A tryptophan sits on a loop of the thiol:disulfide interchange protein DsbE homolog from Paracoccus denitrificans, just ahead of a cysteine and a pair of prolines. With the neighboring loops, these residues form a largely nonpolar patch edged by charged side chains. That patch is the target for a series of variants of a 65-residue minibinder. Every structure and effect described here comes from computer prediction of the interface, with nothing measured in a lab.

The target sequence: LLRDDPDALPSAMIGREAPSVGEATLPGKVQLTDEMLRQPGVKLVNFWASWCPPCRAEHPTLTELSARLPVYGVDLKDPEGAALGFLSEHGDPFHALAADPRGRVAIDWGVTAPPETFIIDGSGRILHRHAGPLVREDYTNRFLPELEKALAAE

The starting binder: LIAEYKAMIEDVQAQMDVVAREMDGNLDTGRYPALYAAWSNLFIRLDRIEGLLEAEEERRRRANQ

The two are predicted to dock like this:
């Protein structure tokens, strides 16, 4: 049966093609498309919201990662003004953005609460799902090893 | 039912605000993982109640037309 390790929790999506990111985005931002996820190279998809304190806590980590590889955002159930204000205040680490105002994309991806970060390979398959903020030991000891493994397997 | 769901939503949101303030004060402490777990569980509950409210509002709109 299932283990209680958060990173080891089964996801029906691990090893499968990433679900659609929908067709909505935020005004003035580059729209995230399904085809971007199928491009060569490892990339990240991060589910976030402006009202989400742990999303704010991980923001510097996302900025650091965006200098290394594409980081894409899916903005979960967030009024457009609040989302844009958050990115204006804290910086915008996202190479492209999708908006998920009804939470439909999150359901398809198996996301239960923000933040969650997915590692996607060069064919658009989900390699890893990280539930929770990318801070402290969760980032260095749980997420980063999976990212380095994905990058090494390119 | 709508008034009850709205009151439950306000209550959960208030609890999330309290936890959020504790999270802000504990970014560098060992308490943060437990605070995130509490916040995320409240979010899941909020999302469930918001779904119930939306369904009831839709049902009433159809009944009133």
């Amino acid at each position: 049966l299932l283990r209680d390790d958060p990173d080891a929790l089964p996801s029906a999506m691990i090893g499968r093609e990433a679900p659609s990111v929908g067709e909505a985005t935020l005004p003035g931002k580059v729209q995230l498309t399904d085809e971007m996820l199928r491009q060569p190279g490892v990339k990240l998809v991060n589910f976030w919201a402006s009202w989400c304190p742990p999303c704010r806590a991980e923001h510097p980590t996302l900025t650091e990662l965006s200098a290394r590889l594409p980081v894409y955002g899916v903005d979960l159930k967030d009024p457009e003004g609040a989302a844009l204000g958050f990115l204006s205040e804290h910086g915008d680490p996202f190479h492209a953005l999708a908006a998920d105002p009804r939470g439909r994309v999150a359901i398809d991806w198996g996301v239960t609460a923000p933040p969650e970060t997915f590692i996607i390979d060069g064919s658009g398959r989900i390699l890893h799902r990280h539930a929770g903020p990318l801070v402290r030991e969760d980032y260095t000891n749980r997420f980063l090893p999976e990212l380095e493994k994905a990058l090494a397997a390119e | 039912l709508i008034a009850e769901y709205k009151a439950m939503i306000e209550d959960v949101q208030a609890q999330m605000d309290v936890v959020a303030r504790e999270m802000d004060g504990n970014l560098d402490t060992g308490r943060y993982p437990a605070l995130y777990a509490a916040w995320s569980n409240l979010f899941i509950r909020l999302d469930r109640i918001e779904g119930l409210l939306e369904a009831e509002e839709e049902r009433r709109r159809r009944a009133n037309q």

The binder's second helix supplies most of the starting contacts. Its Trp39 lies against the target's Trp51, Cys52, Pro53, Pro54 and Pro114, flanked on the helix by Tyr36 and Phe43. Binder Asp47, further along, forms a salt bridge with target Lys77, and Asp24 in the binder's first helix forms another with target Arg56. Each candidate is built on the best design so far and compared with it.

The first candidate combines Met23Leu with Thr29Asp and scores about level with the start. In the first helix, Met23 rests on target Pro54, and leucine keeps that nonpolar contact while also reaching Pro53. Position 29, in the loop between the helices, only grazes target Arg136 as either residue, so the new charge finds no salt bridge. Neither edit is kept.

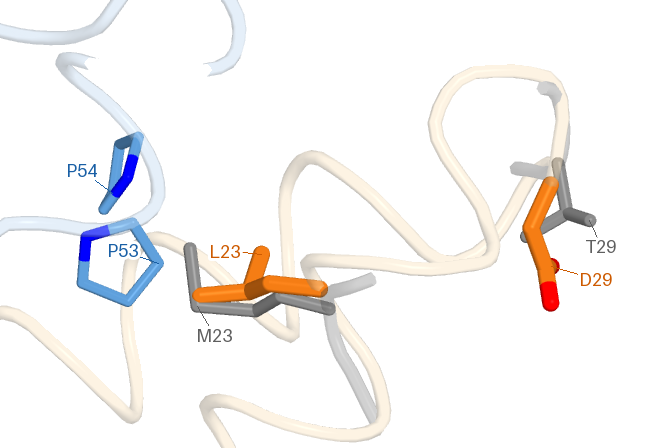
Met23Leu and Thr29Asp with target Pro53 and Pro54, showing old side chains in gray, new ones in orange and target residues in blue. Each close-up shows one of several predicted models, with close polar atoms joined by dashes; the text goes by what most predictions agree on, which may be fewer bonds.

Glu10Ala, Asp28Glu and Phe43Tyr together are predicted to be helpful. In the binder's loop, Glu28 keeps the backbone hydrogen bond to target Arg136 and adds a salt bridge to it, plausibly through its longer reach. Tyr43 covers the same target residues as phenylalanine: Trp51, Thr112, Ala113 and Pro114. Position 10 has no lasting contact either way. The gain cannot be assigned to one edit, and all three are carried forward.

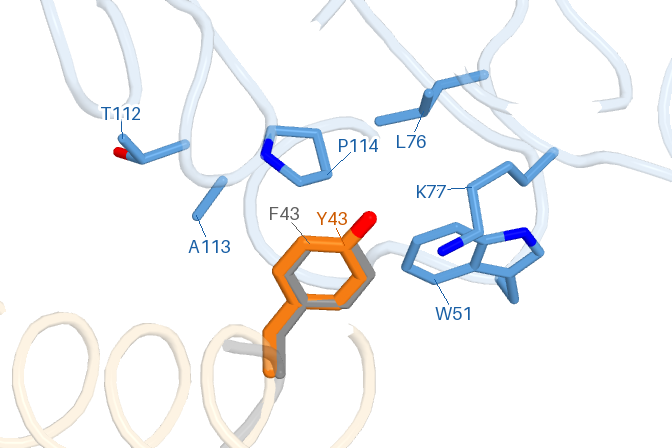
Phe43Tyr among target Trp51, Leu76, Lys77, Thr112, Ala113 and Pro114.

With Tyr32Trp, Trp39Val and Ile44Lys, the candidate scores far below the best design so far. Beforehand, Tyr32 leans on target Val135, Trp39 spans Trp51 through Pro54, and Ile44 skims Thr112. Afterward, the binder cannot be placed reliably. Trading a broad ring for a small valine at the center of the patch is a likely cause, though the other edits may contribute. All are dropped.

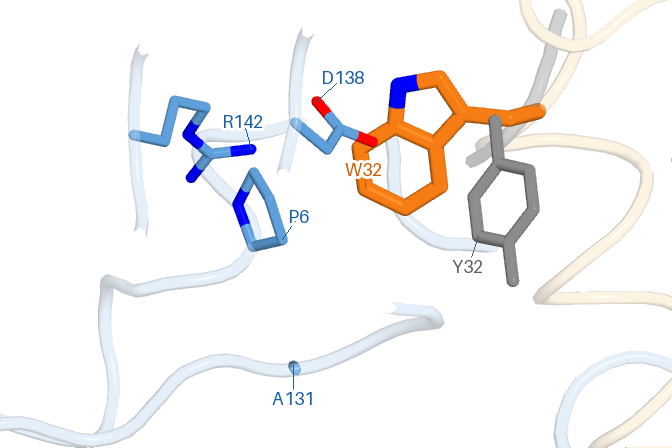
Tyr32Trp, with the old binder overlaid on the new pose, and target Pro6, Ala131, Asp138 and Arg142.

The pair Ser40Leu and Tyr43Met is predicted to be very harmful and is set aside. Ser40 had lightly touched target Ala113, next to where Tyr43 meets Trp51 and Pro114, but the edited complex is too uncertain to read contacts from. Methionine may be a poor substitute for a flat ring, or leucine may fit badly beside the target's loop.

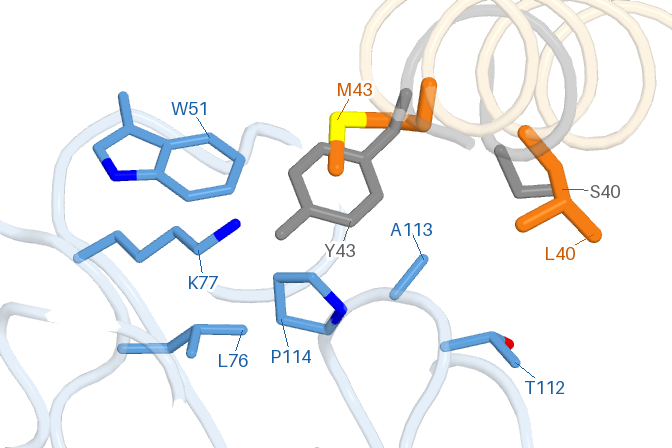
Tyr43Met and Ser40Leu with target Trp51, Lys77 and Thr112 through Pro114.

Asp17Arg, Glu28Leu and Ala37Pro score far below the best design so far. Leu28 retains the backbone hydrogen bond to target Arg136 but loses the salt bridge, while positions 17 and 37 make no consistent contact before or after. Proline lacks the amide hydrogen that a helix relies on, so it may distort the stretch carrying the binder's Tyr36 and Trp39. That explanation is not tested separately, and none of the edits is kept.

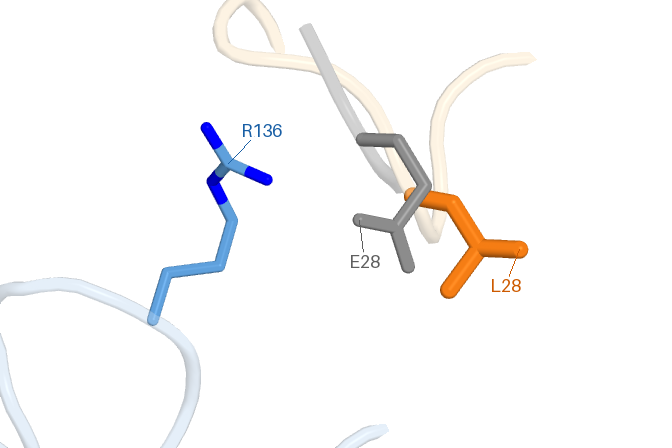
Glu28Leu beside target Arg136.

A candidate carrying Glu28Gln, Tyr43Arg and Glu50Val is predicted to be strongly harmful to the interface. It removes the charges that pair Glu28 with target Arg136 and Glu50 with target Lys77, and it puts a positive side chain where Tyr43 lay against Trp51. Any of these could matter, and no dependable arrangement of the complex emerges to tell them apart. The edits are discarded.

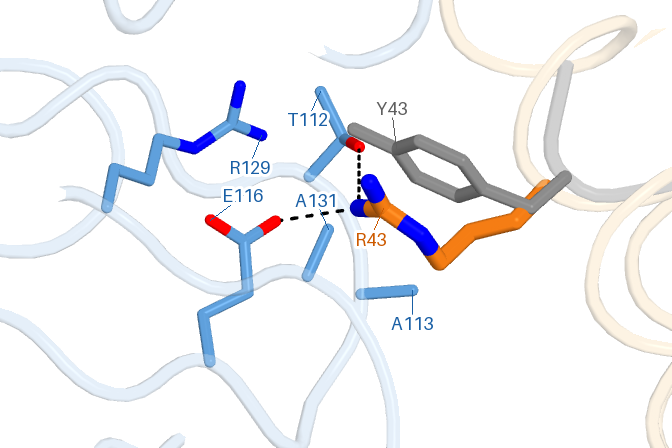
Tyr43Arg, with the old binder overlaid on the new pose, and target Thr112, Ala113, Glu116, Arg129 and Ala131.

Glu28Gly alone scores slightly above the best design so far and is adopted. The salt bridge to target Arg136 disappears, the backbone hydrogen bond survives, and binder Leu27 now settles against target Ala57. The salt bridge therefore looks dispensable, and glycine's flexibility may let the loop sit a little more comfortably.

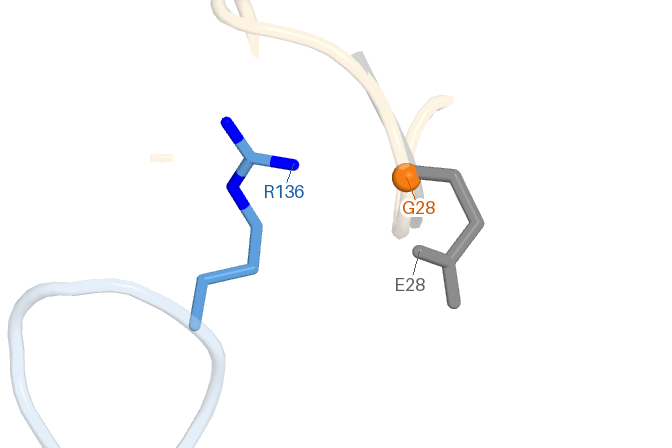
Glu28Gly beside target Arg136.

Met23Val, Gly28Thr and Tyr32Val are predicted to be harmless, with no gain. Val23 touches target Pro53 as well as Pro54, Thr28 preserves the backbone bond to Arg136, and Val32 holds on to Val135 while adding Ala57. Smaller nonpolar side chains seem adequate at binder positions 23 and 32, at least in this combination. The best design so far is unchanged.

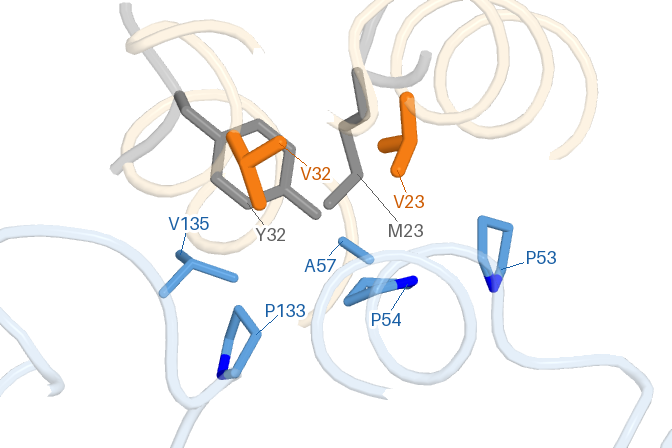
Tyr32Val and Met23Val with target Pro53, Pro54, Ala57, Pro133 and Val135.

The loop edit Leu27Ser makes little difference to the prediction and is not kept. Serine gives up leucine's contact with target Ala57, but binder Tyr32 picks up Ala57 along with Pro54 and Pro133. The neighboring ring may be compensating for the lost side chain.

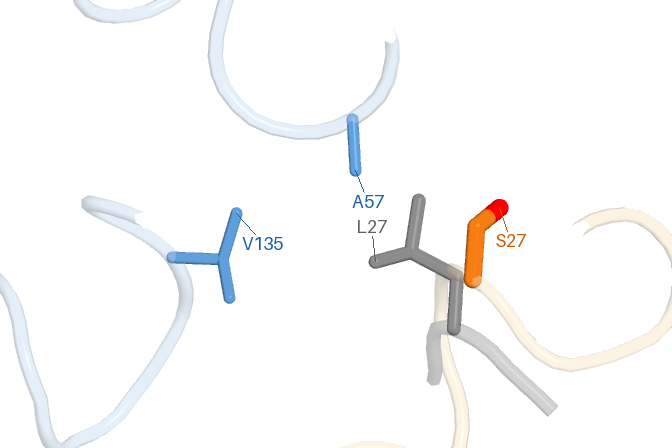
Leu27Ser near target Ala57 and Val135.

Gly25Ala, Leu27Gly and Thr29Asp probably score below the best design so far. Gly27 loses target Ala57, Asp29 loses threonine's faint touch on Arg136, and position 25 stays out of contact. Binder Ala20 also slips off target Pro53, although Tyr32 gains Pro54 and Ala57. Moving a glycine from the helix end into the loop could alter the turn, but the result is tentative. These edits are left behind.

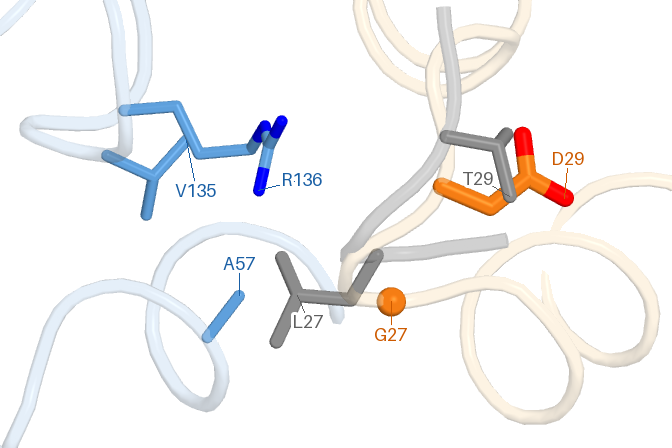
Leu27Gly and Thr29Asp with target Ala57, Val135 and Arg136.

On the second helix, Asp47Tyr is predicted to be harmful. The aspartate's salt bridge with target Lys77 gives way to tyrosine packing against Ile107, and binder Leu27 loses target Ala57. New contacts appear elsewhere, including with target Leu2, but they apparently do not make up for the charge pair. Asp47 stays.

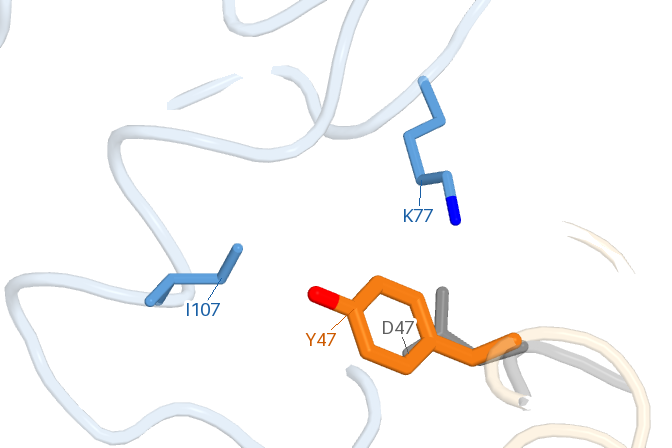
Asp47Tyr with target Lys77 and Ile107.

Ala20Gly with Gly28Glu scores above the best design so far, and both are carried forward. Gly20 only brushes target Pro53, where alanine was in firmer contact, and Glu28 makes the same backbone bond to Arg136 as glycine. This candidate differs from the earlier best design with Glu28 only at position 20, which points to Ala20Gly as the useful edit. The contacts do not show why, though losing a methyl group might ease the fit of the first helix over Pro53.

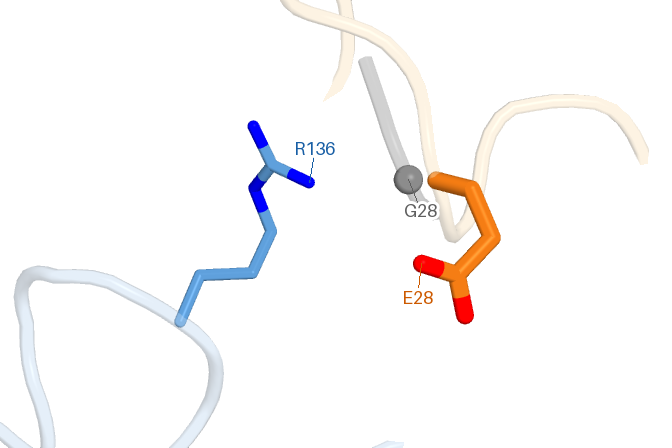
Gly28Glu beside target Arg136.

Combining Met23Leu and Glu28Gly leaves the prediction about where it was. Leu23 rests on target Pro53 instead of Pro54, and Gly28 keeps only a glancing contact with Arg136 in place of the hydrogen bond. Both binder positions again appear tolerant, and Met23 and Glu28 remain.

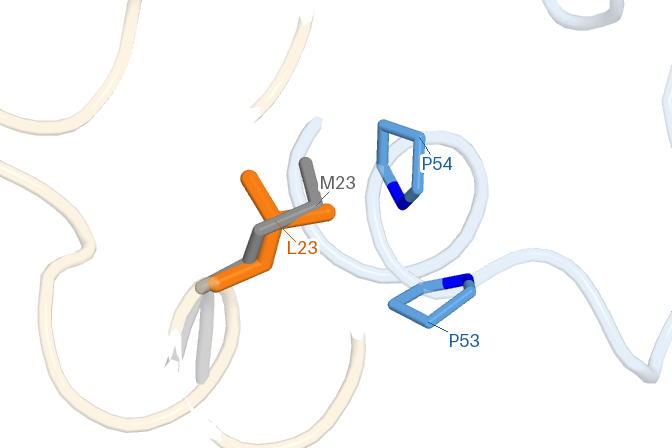
Met23Leu against target Pro53 and Pro54.

Leu27Ser and Ser40Arg are predicted to be harmless but no help. Position 27 is marginal to the interface with either residue. Where Ser40 just reached target Ala113, arginine lies against Pro6 and Ala113, forms a salt bridge with Asp7 and hydrogen bonds to Thr112. However, it also approaches the positive charge of target Arg129, while binder Trp39 loses Pro114 and binder Glu50 loses Lys77. The gains and losses may cancel, and neither edit is retained.

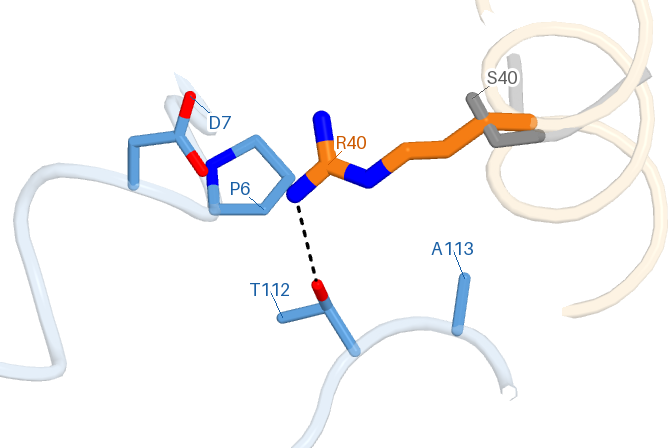
Ser40Arg with target Pro6, Asp7, Thr112 and Ala113.

The candidate with Thr29Ser and Tyr36Leu scores below the best design so far and is dropped. Position 29 skims target Arg136 as before. Leu36 still meets target Pro54 and Pro133 but misses Gly132, and binder Trp39 loses Pro114. The missing ring is the likelier cause, since a flat aromatic face can lie along a glycine's backbone more closely than a branched side chain can.

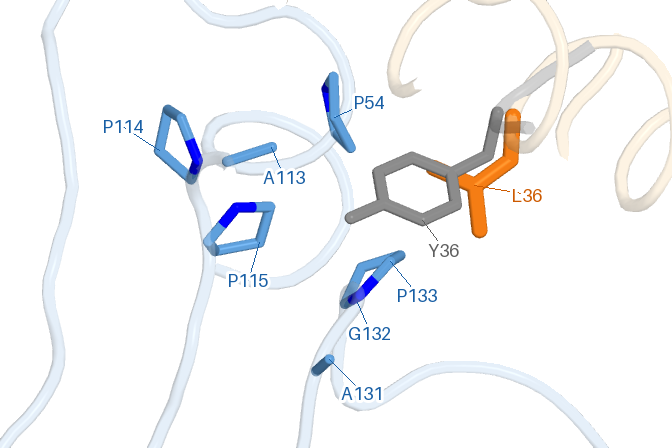
Tyr36Leu among target Pro54, Ala113 through Pro115, and Ala131 through Pro133.

Arg31Asn is predicted to be neutral. This position near the beginning of the second helix has no persistent contact with the target as either residue, which fits its indifference to the loss of a charge. Arg31 is left in place.

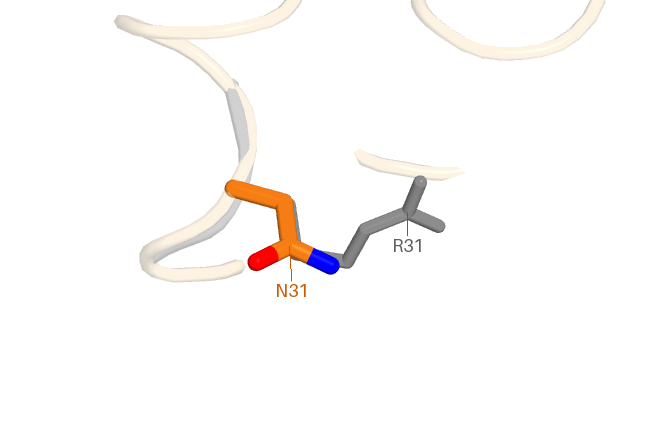
Arg31Asn on the binder, with no target residue near enough to draw.

In the first helix, Asp24Gln scores far below the best design so far. Aspartate forms a salt bridge with target Arg56, whereas the longer, neutral glutamine merely grazes Arg56 and Pro53. Gains elsewhere, including a salt bridge from binder Glu28 to target Arg136, do not rescue it. As a lone edit, this is good evidence that the predicted interface depends on the pairing with Arg56, and Asp24 stays.

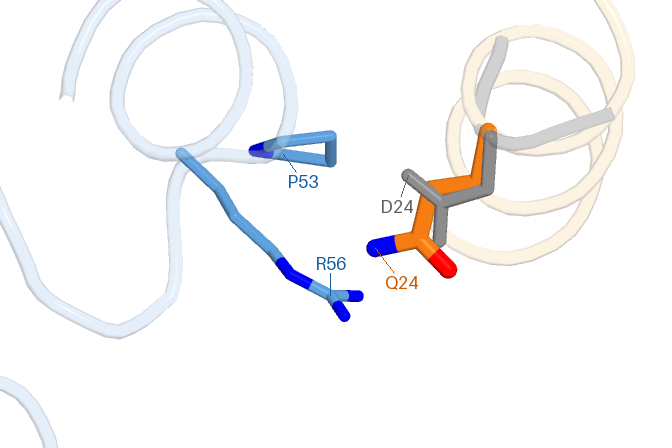
Asp24Gln with target Pro53 and Arg56.

Met23Leu, Glu28Gly and Ser40Lys score on a par with the best design so far and are not adopted. Leu23 shifts from target Pro54 to Pro53, and Gly28 keeps the backbone bond to Arg136. Lys40 makes fuller contact with target Ala113 than serine did and pairs with Asp7, while binder Trp39 loses Pro114. As with arginine at this position, the extra salt bridge comes with no net predicted benefit.

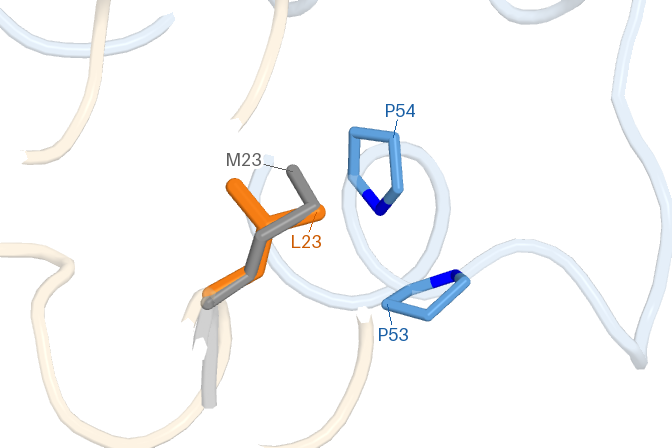
Met23Leu next to target Pro53 and Pro54.

The best design overall carries Glu10Ala, Ala20Gly, Asp28Glu and Phe43Tyr. It scores far above the start, and its interface is predicted with confidence.

Its sequence: LIAEYKAMIADVQAQMDVVGREMDGNLETGRYPALYAAWSNLYIRLDRIEGLLEAEEERRRRANQ

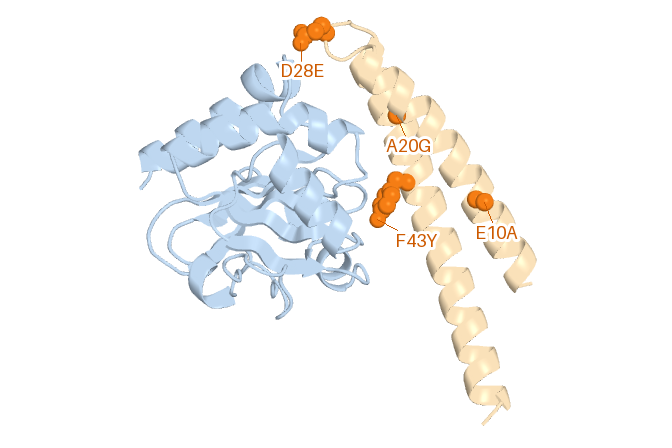
The whole final complex, with the target in pale blue, the binder in pale orange and the side chains that differ from the start as orange spheres.

Against this target, the predictions favor a row of aromatic side chains along one face of a helix. Binder Tyr36 covers target Pro54, Gly132 and Pro133, Trp39 covers Trp51 through Pro54 and Pro114, and Tyr43 lies between Trp51 and the loop from Thr112 to Pro114. Every candidate that replaces one of these rings with a nonaromatic residue scores lower, although each includes other edits. The cleanest evidence is for the flanking acids, with binder Asp24 facing target Arg56 and, to a lesser degree, Asp47 facing Lys77, which binder Glu50 also reaches.

Around that core, the predictions prefer glycine to alanine at binder position 20 and accept several nonpolar residues at 23, as well as valine or tyrosine at 32. Position 28 meets target Arg136 through a backbone hydrogen bond and does not need a charge, and positive side chains at 40 add contacts without an evident advantage. The changes to avoid are neutralizing Asp24 or Asp47, stripping the central rings and, probably, putting proline in the helix that carries them.